Designing a minibinder against thioredoxin

This site on the thiol reductase thioredoxin poses a problem of mixed chemistry. Arginines, an aspartate, small polar side chains and exposed loop backbone lie among nonpolar patches of proline, valine and tyrosine. A binder has to cover those patches while compensating the polar groups for any water it displaces.

The target sequence is: MNQFLEDIKDLEVTTVARAQEALDNKETATFFIGRKTCPYCRKFAGTLAVVVAETKAHIYFINSEEPSQLNELQEFRSRYGIPTVPGFVHVADGQIDVRCDSSMSAQEIKEFAGL

We start from this helical minibinder of 63 residues: QLSKEEKKKLILQIKKSMFYYFYKFMDENFGPGINEKKAEKIHKIFIKLSKKIMKYLYKKLLQ

Co-folded model of the target and the binder:
């Protein structure tokens, strides 16, 4: 259980509002949506941690269990087609790309996030 | 008899509950990558049906 917290320690914890802002402002940014109580999220976080350690990429984490944001996250997931967690979201130039695949390899993660 | 404001609040609560349990089910049952395409299809169907349900509730309960 503590392994998840270790694996996300170098991610910037953020909000759904930040992800919407990044999209609206045509920023380049990458977000991991998940929770420590999900085994698939724990698997994905392990692979993501390897990528972050290797690339030093700045990647955000959105806690899907954050009570203050449950409604906003549900709306965001509905709007942008995010059916499951882990959700991996890359925004660039006003476009949003989503993968919901806990088994992404480190190479697939790098390619998805433009690393 | 519920006021118009109380009916709107109830309808919003129904929507929030419907989406909460839907995503809980999805996260618990379709997390593995081998089901990604099925999860996408189910999600699209759910969004379409939820819109119809909300439209019905709004019209029938708020008149």
């Amino acid at each position: 259980m503590n392994q998840f917290l270790e694996d996300i320690k170098d991610l910037e914890v953020t909000t759904v509002a930040r992800a919407q802002e990044a999209l609206d402002n045509k920023e380049t940014a990458t977000f991991f949506i998940g929770r420590k109580t999900c085994p698939y999220c724990r698997k994905f976080a392990g692979t993501l941690a390897v990528v972050v350690a290797e690339t030093k990429a700045h990647i955000y984490f959105i806690n899907s269990e954050e009570p203050s944001q449950l409604n906003e996250l549900q709306e965001f997931r509905s709007r942008y087609g995010i059916p499951t967690v882990p959700g991996f979201v890359h925004v660039a130039d006003g476009q949003i790309d989503v993968r919901c695949d806990s088994s992404m390899s480190a190479q697939e993660i790098k390619e998805f996030a433009g690393l | 008899q519920l006021s118009k404001e109380e009916k709107k609040k109830l309808i919003l609560q129904i929507k929030k509950s419907m989406f909460y349990y839907f995503y809980k089910f999805m996260d618990e049952n379709f997390g593995p990558g081998i089901n990604e395409k099925k999860a996408e299809k189910i999600h699209k169907i759910f969004i379409k049906l939820s819109k119809k349900i909300m439209k019905y509730l709004y019209k029938k309960l708020l008149q």

The structures are computed, and every verdict rests on a predicted interface rather than a measured affinity. Each step edits the best design so far.

The first step is I53V, which shortens a side chain in the binder's second helix that has no lasting contact with the target. If you make this edit, predicted binding stays put. Valine makes no lasting contact either, so the missing methyl group presumably matters little. Ile53 stays.

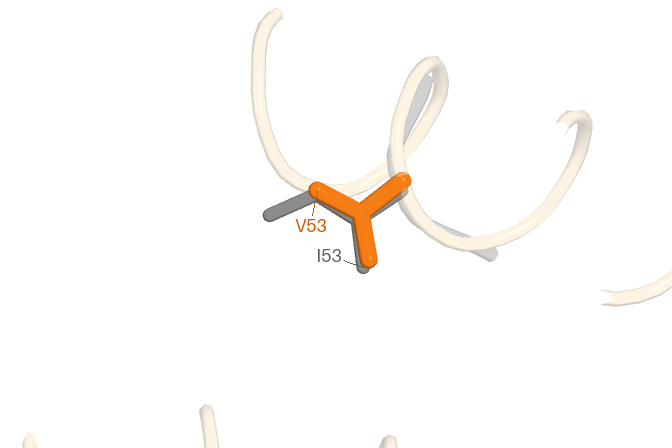
Close-up of I53V, with the old side chain gray and the new one orange; target residues, blue in the close-ups, are here too distant to draw. In every panel, a dashed line is a polar contact in that particular model; some don't hold up in repeat predictions, and the text doesn't count them.

E36G removes a second-helix glutamate that forms a salt bridge with target Arg99, rests on Cys100 and hydrogen-bonds to its backbone, and lies near the like-charged Asp101. When you put it in, predicted affinity holds. Glycine keeps none of these contacts, and binder Met26 leaves target Thr84. Perhaps the glutamate's attractions roughly cancel against repulsion and the cost of shedding water. The edit is not kept.

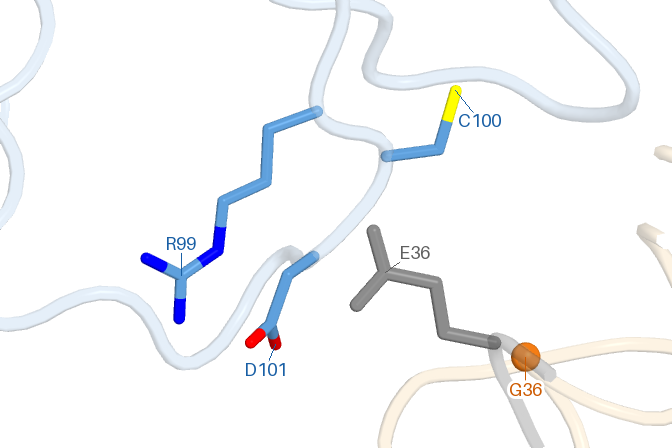
E36G beside target Arg99, Cys100 and Asp101.

K24S replaces a first-helix lysine that does not consistently touch the target. The computed call is better, and the edit is carried forward. Serine finds no steady partner either, and binder Met26 loses its packing on target Thr84, so the contacts do not explain the gain.

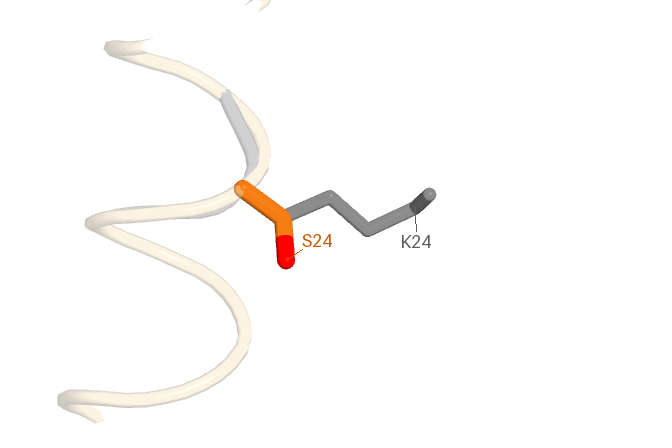
K24S, with no target residue near enough to draw.

D27Q changes a first-helix aspartate that now pairs with target Arg35 and Arg77, while touching Val85 and hydrogen-bonding to its backbone. With this edit, the binder's modelled hold loosens sharply. Glutamine keeps the backbone bond and lies against target Thr84, but both salt bridges go. Target Pro83 also gains contact with binder Tyr23 and loses it with binder Ala39. The likely trouble is that a neutral amide cannot balance the arginines as a carboxylate does. Asp27 stays.

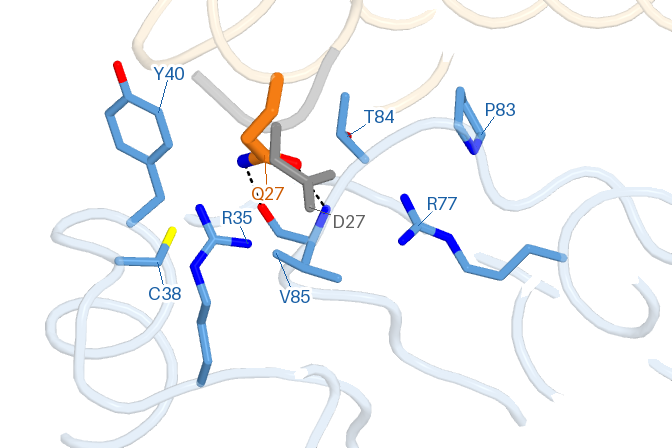
D27Q among target residues including Arg35, Arg77, Thr84 and Val85.

F19A takes away a first-helix ring that lies against target Gln74. By the prediction, it probably impairs binding severely. The variant cannot be placed reliably on the target, so there are no new contacts to read. A methyl group presumably cannot replace the broad surface the ring offers the glutamine, and Phe19 is retained.

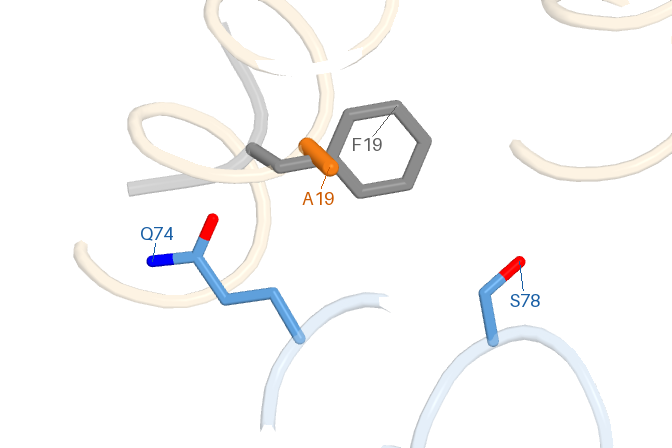
F19A with target Gln74 and Ser78.

K16H changes a first-helix lysine that leans on target Asn71. Make this edit and predicted binding stays about level. Histidine keeps the packing and adds a hydrogen bond to Asn71, while its backbone bonds to target Gln74. Elsewhere, binder Lys15 pairs with target Glu75, and binder Phe19 and Met26 reach target Ser78 and Thr84, respectively. The extra contacts bring no evident benefit, and the edit is set aside.

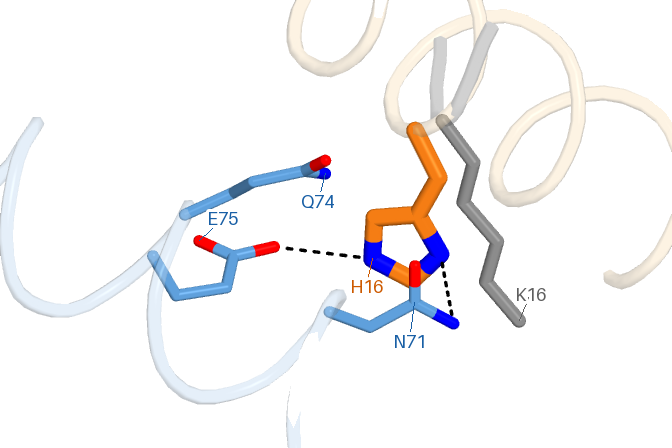
K16H with target Asn71, Gln74 and Glu75.

P32D falls in the loop between the binder's helices, where the proline sits against target Tyr40. When you put it in, predicted affinity rises, and this becomes the best design so far. Aspartate still meets Tyr40, and its backbone now hydrogen-bonds to target Ser103. Replacing proline frees a backbone NH, relaxes the loop and here adds a charge, any of which could help.

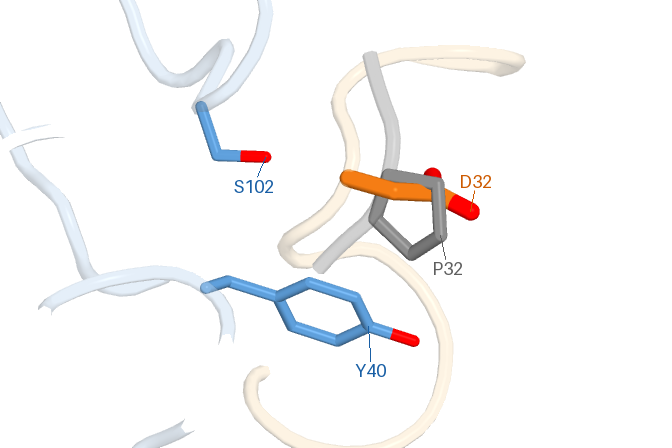
P32D near target Tyr40 and Ser102.

G31S adds a side chain to the neighbouring loop glycine, whose backbone hydrogen-bonds with target Ser102, including its main chain. The computed call is worse. Serine touches target Tyr40, bonds to the Val85 backbone and keeps a link to Ser102, but the bond between the main chains is lost. Glycine may allow a loop shape that serine disfavors, and it stays.

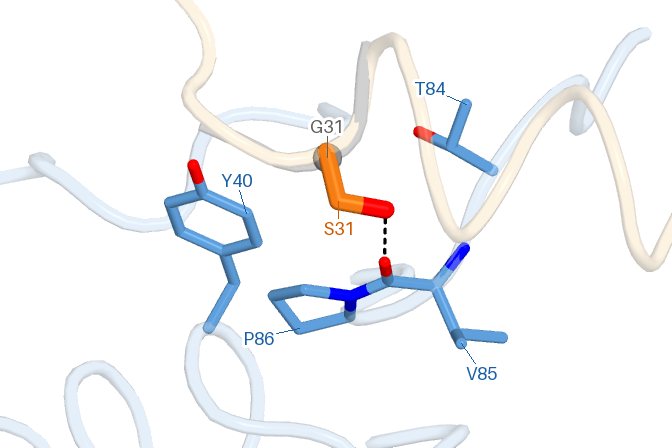
G31S with target Tyr40, Thr84, Val85 and Pro86.

K9Q neutralizes a lysine early in the first helix that has no regular target partner. With it, the modelled hold is essentially unchanged. Glutamine does not engage the target either, which probably accounts for the indifference. Lys9 remains.

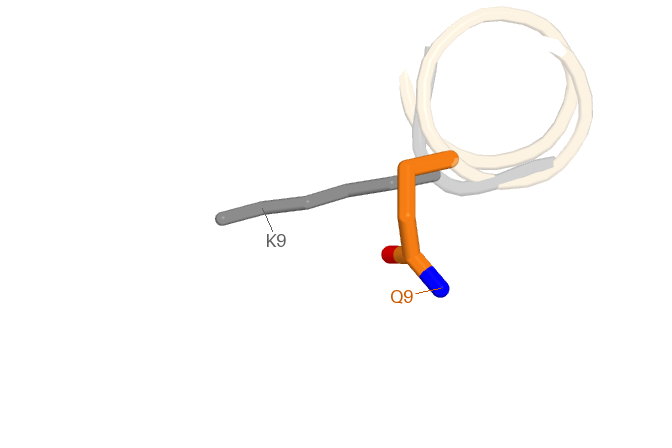
K9Q, with no target residue within drawing range.

Y23M replaces a first-helix tyrosine that spreads across target Gln74, Arg77 and Pro83 and hydrogen-bonds to the Ser78 backbone. The edit is predicted to impair binding badly. Methionine keeps only Pro83, and binder Lys16, Met26 and His43 lose their packing on target Asn71, Pro83 and Ile82, respectively. Such scattered losses suggest that the rigid ring and its hydroxyl help seat both helices, though this step cannot separate their roles. Tyr23 stays.

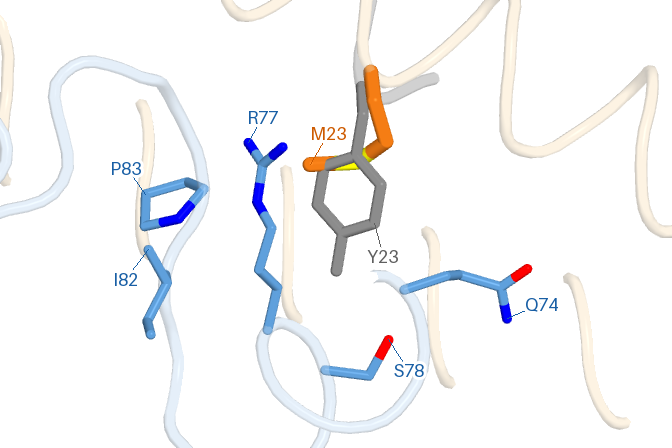
Y23M with target Gln74, Arg77, Ser78, Ile82 and Pro83.

K16R returns to the lysine against target Asn71, whose backbone at this point also bonds to target Gln74. If you make this edit, predicted binding goes up, and Arg16 is carried forward. Arginine preserves those contacts and adds a hydrogen bond to Asn71. Histidine made such a bond without benefit, albeit in an earlier design, so the advantage may lie in arginine combining it with long reach and a dependable positive charge.

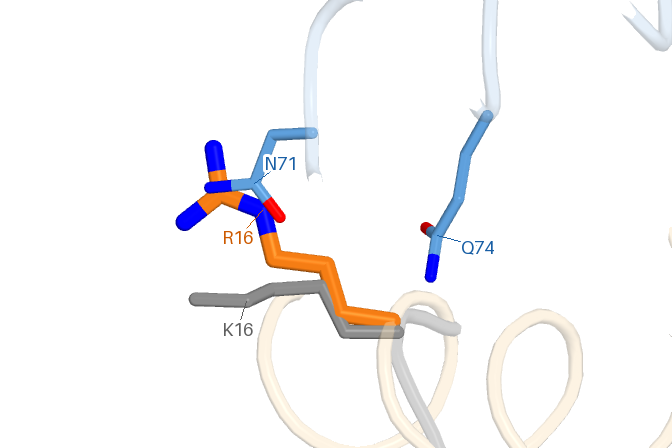
K16R beside target Asn71 and Gln74.

E36F puts a ring in place of the glutamate that engages target Arg99 and Cys100 near Asp101. When you put it in, expected affinity holds. Phenylalanine lies against target Pro83 and Cys100, the glutamate's polar contacts go, and binder Gly31 loses its bond to target Ser102. New packing and relief of repulsion may offset those losses. Glu36 remains.

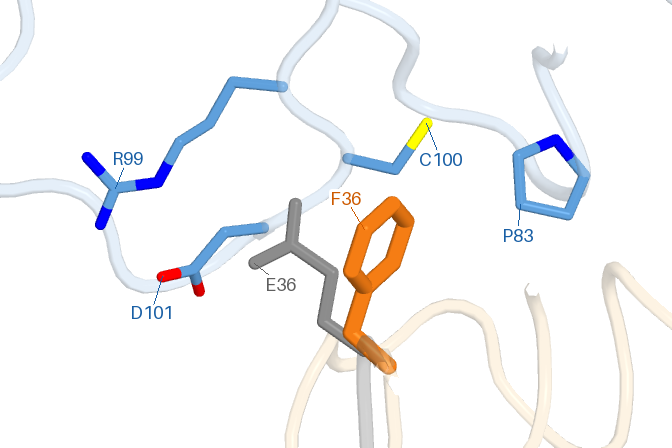
E36F with target Pro83, Arg99, Cys100 and Asp101.

A39G removes a second-helix methyl group that rests on target Pro83. The computed call is worse. Glycine only grazes the proline, although binder Gly31 and Asp32 regain backbone bonds to target Ser102 and Ser103. The likely costs are a small nonpolar contact and glycine's poorer support of a helix. Ala39 is retained.

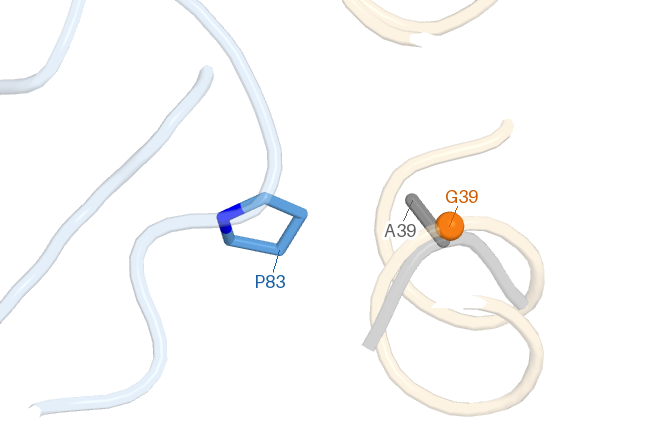
A39G next to target Pro83.

E36R reverses the charge of the glutamate that pairs with target Arg99, contacts Cys100 and sits near Asp101. With it, the predicted hold is much the same. Arginine forms a salt bridge with Asp101 but now has Arg99 as a like-charged neighbour. The target's adjacent opposite charges seem to leave neither sign with an advantage, and the edit is dropped.

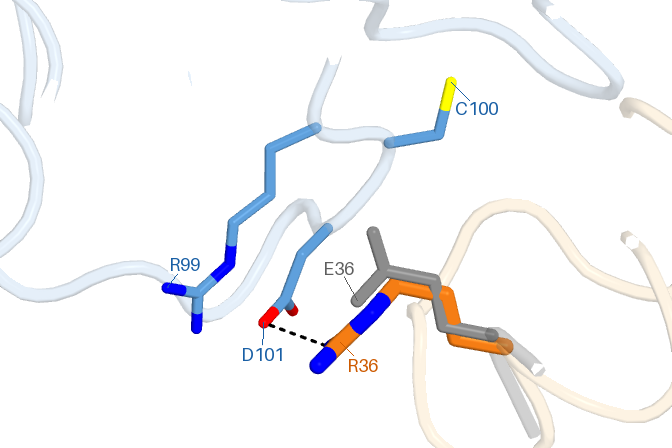
E36R beside target Arg99, Cys100 and Asp101.

D32T exchanges the loop aspartate on target Tyr40 for a neutral, branched residue. Going by the prediction, it probably impairs binding. Threonine touches Tyr40 too, so the contacts offer no explanation. Since aspartate outdoes both proline and threonine, its charge or its ease in adopting turn conformations may be what counts. Asp32 stays.

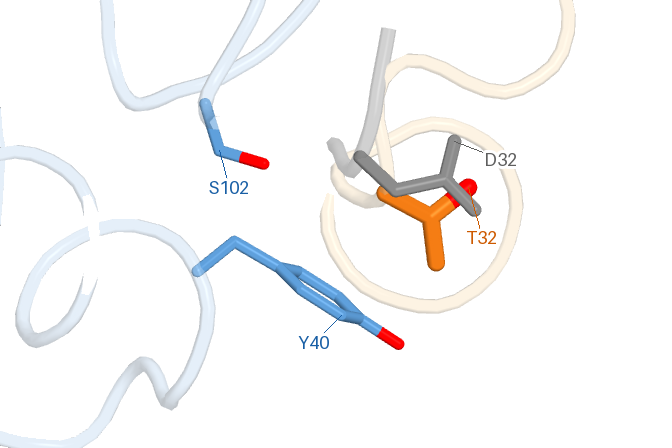
D32T near target Tyr40 and Ser102.

F30L shrinks a residue at the end of the first helix that only brushes target Thr84. Make this edit and computed binding stays put. Leucine brushes Thr84 just as lightly, suggesting that the interface has little use for the ring. The edit is not adopted.

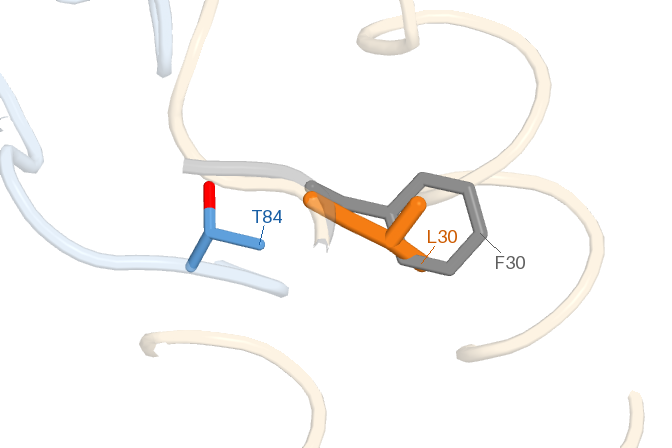
F30L with target Thr84.

D27Y substitutes a large aromatic residue for the aspartate that ties together target Arg35, Arg77 and the Val85 backbone. When you put it in, predicted affinity falls steeply. No dependable arrangement of the complex emerges. As with glutamine, loss of the charge is the likely cause, perhaps compounded here by crowding. Asp27 is retained.

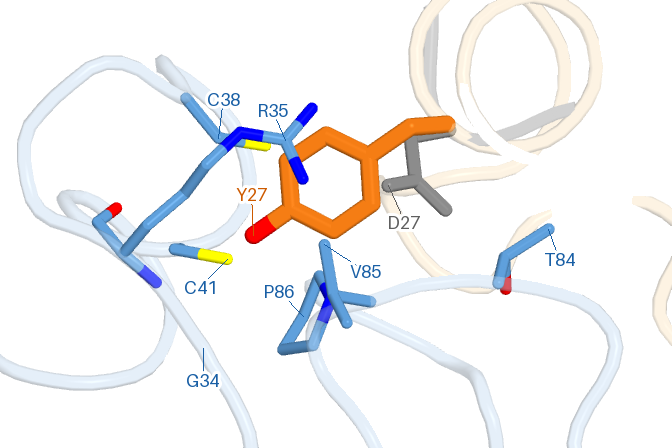
D27Y laid onto the earlier design's pose, with target residues including Arg35, Cys38, Cys41 and Val85.

The best design overall is K24S+P32D+K16R, predicted to bind far better than the start, with a confidently modelled interface. Its sequence is: QLSKEEKKKLILQIKRSMFYYFYSFMDENFGDGINEKKAEKIHKIFIKLSKKIMKYLYKKLLQ

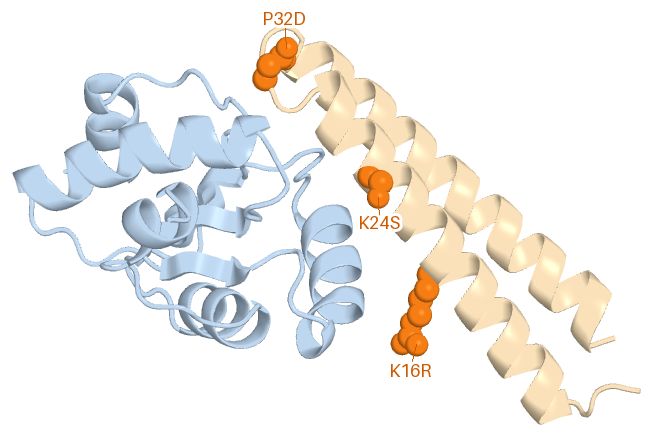
The final complex, with the target pale blue, the binder pale orange and the side chains that differ from the start as orange spheres.

Against this target, the predictions favor an interface anchored on the binder's first helix: a short carboxylate at position 27 for target Arg35, Arg77 and the Val85 backbone, a tyrosine at 23 spanning target Gln74, Arg77 and Pro83, and a large side chain such as phenylalanine at 19 against target Gln74. Every replacement tried at these positions carries a large predicted cost. Around that core, they favor arginine at binder position 16 for target Asn71, alanine at 39 for target Pro83, and a binder loop with Gly31 and Asp32 beside target Ser102 and Tyr40. Serine is preferred to lysine at binder position 24, for reasons that remain unclear.

The predictions argue against neutralizing the binder's Asp27, stripping the rings from Phe19 or Tyr23, and placing serine at 31, threonine at 32 or glycine at 39. They are indifferent to the edits tried at binder positions 9, 30 and 53, and even at 36, where a plausible-looking salt bridge can be given up at no evident cost.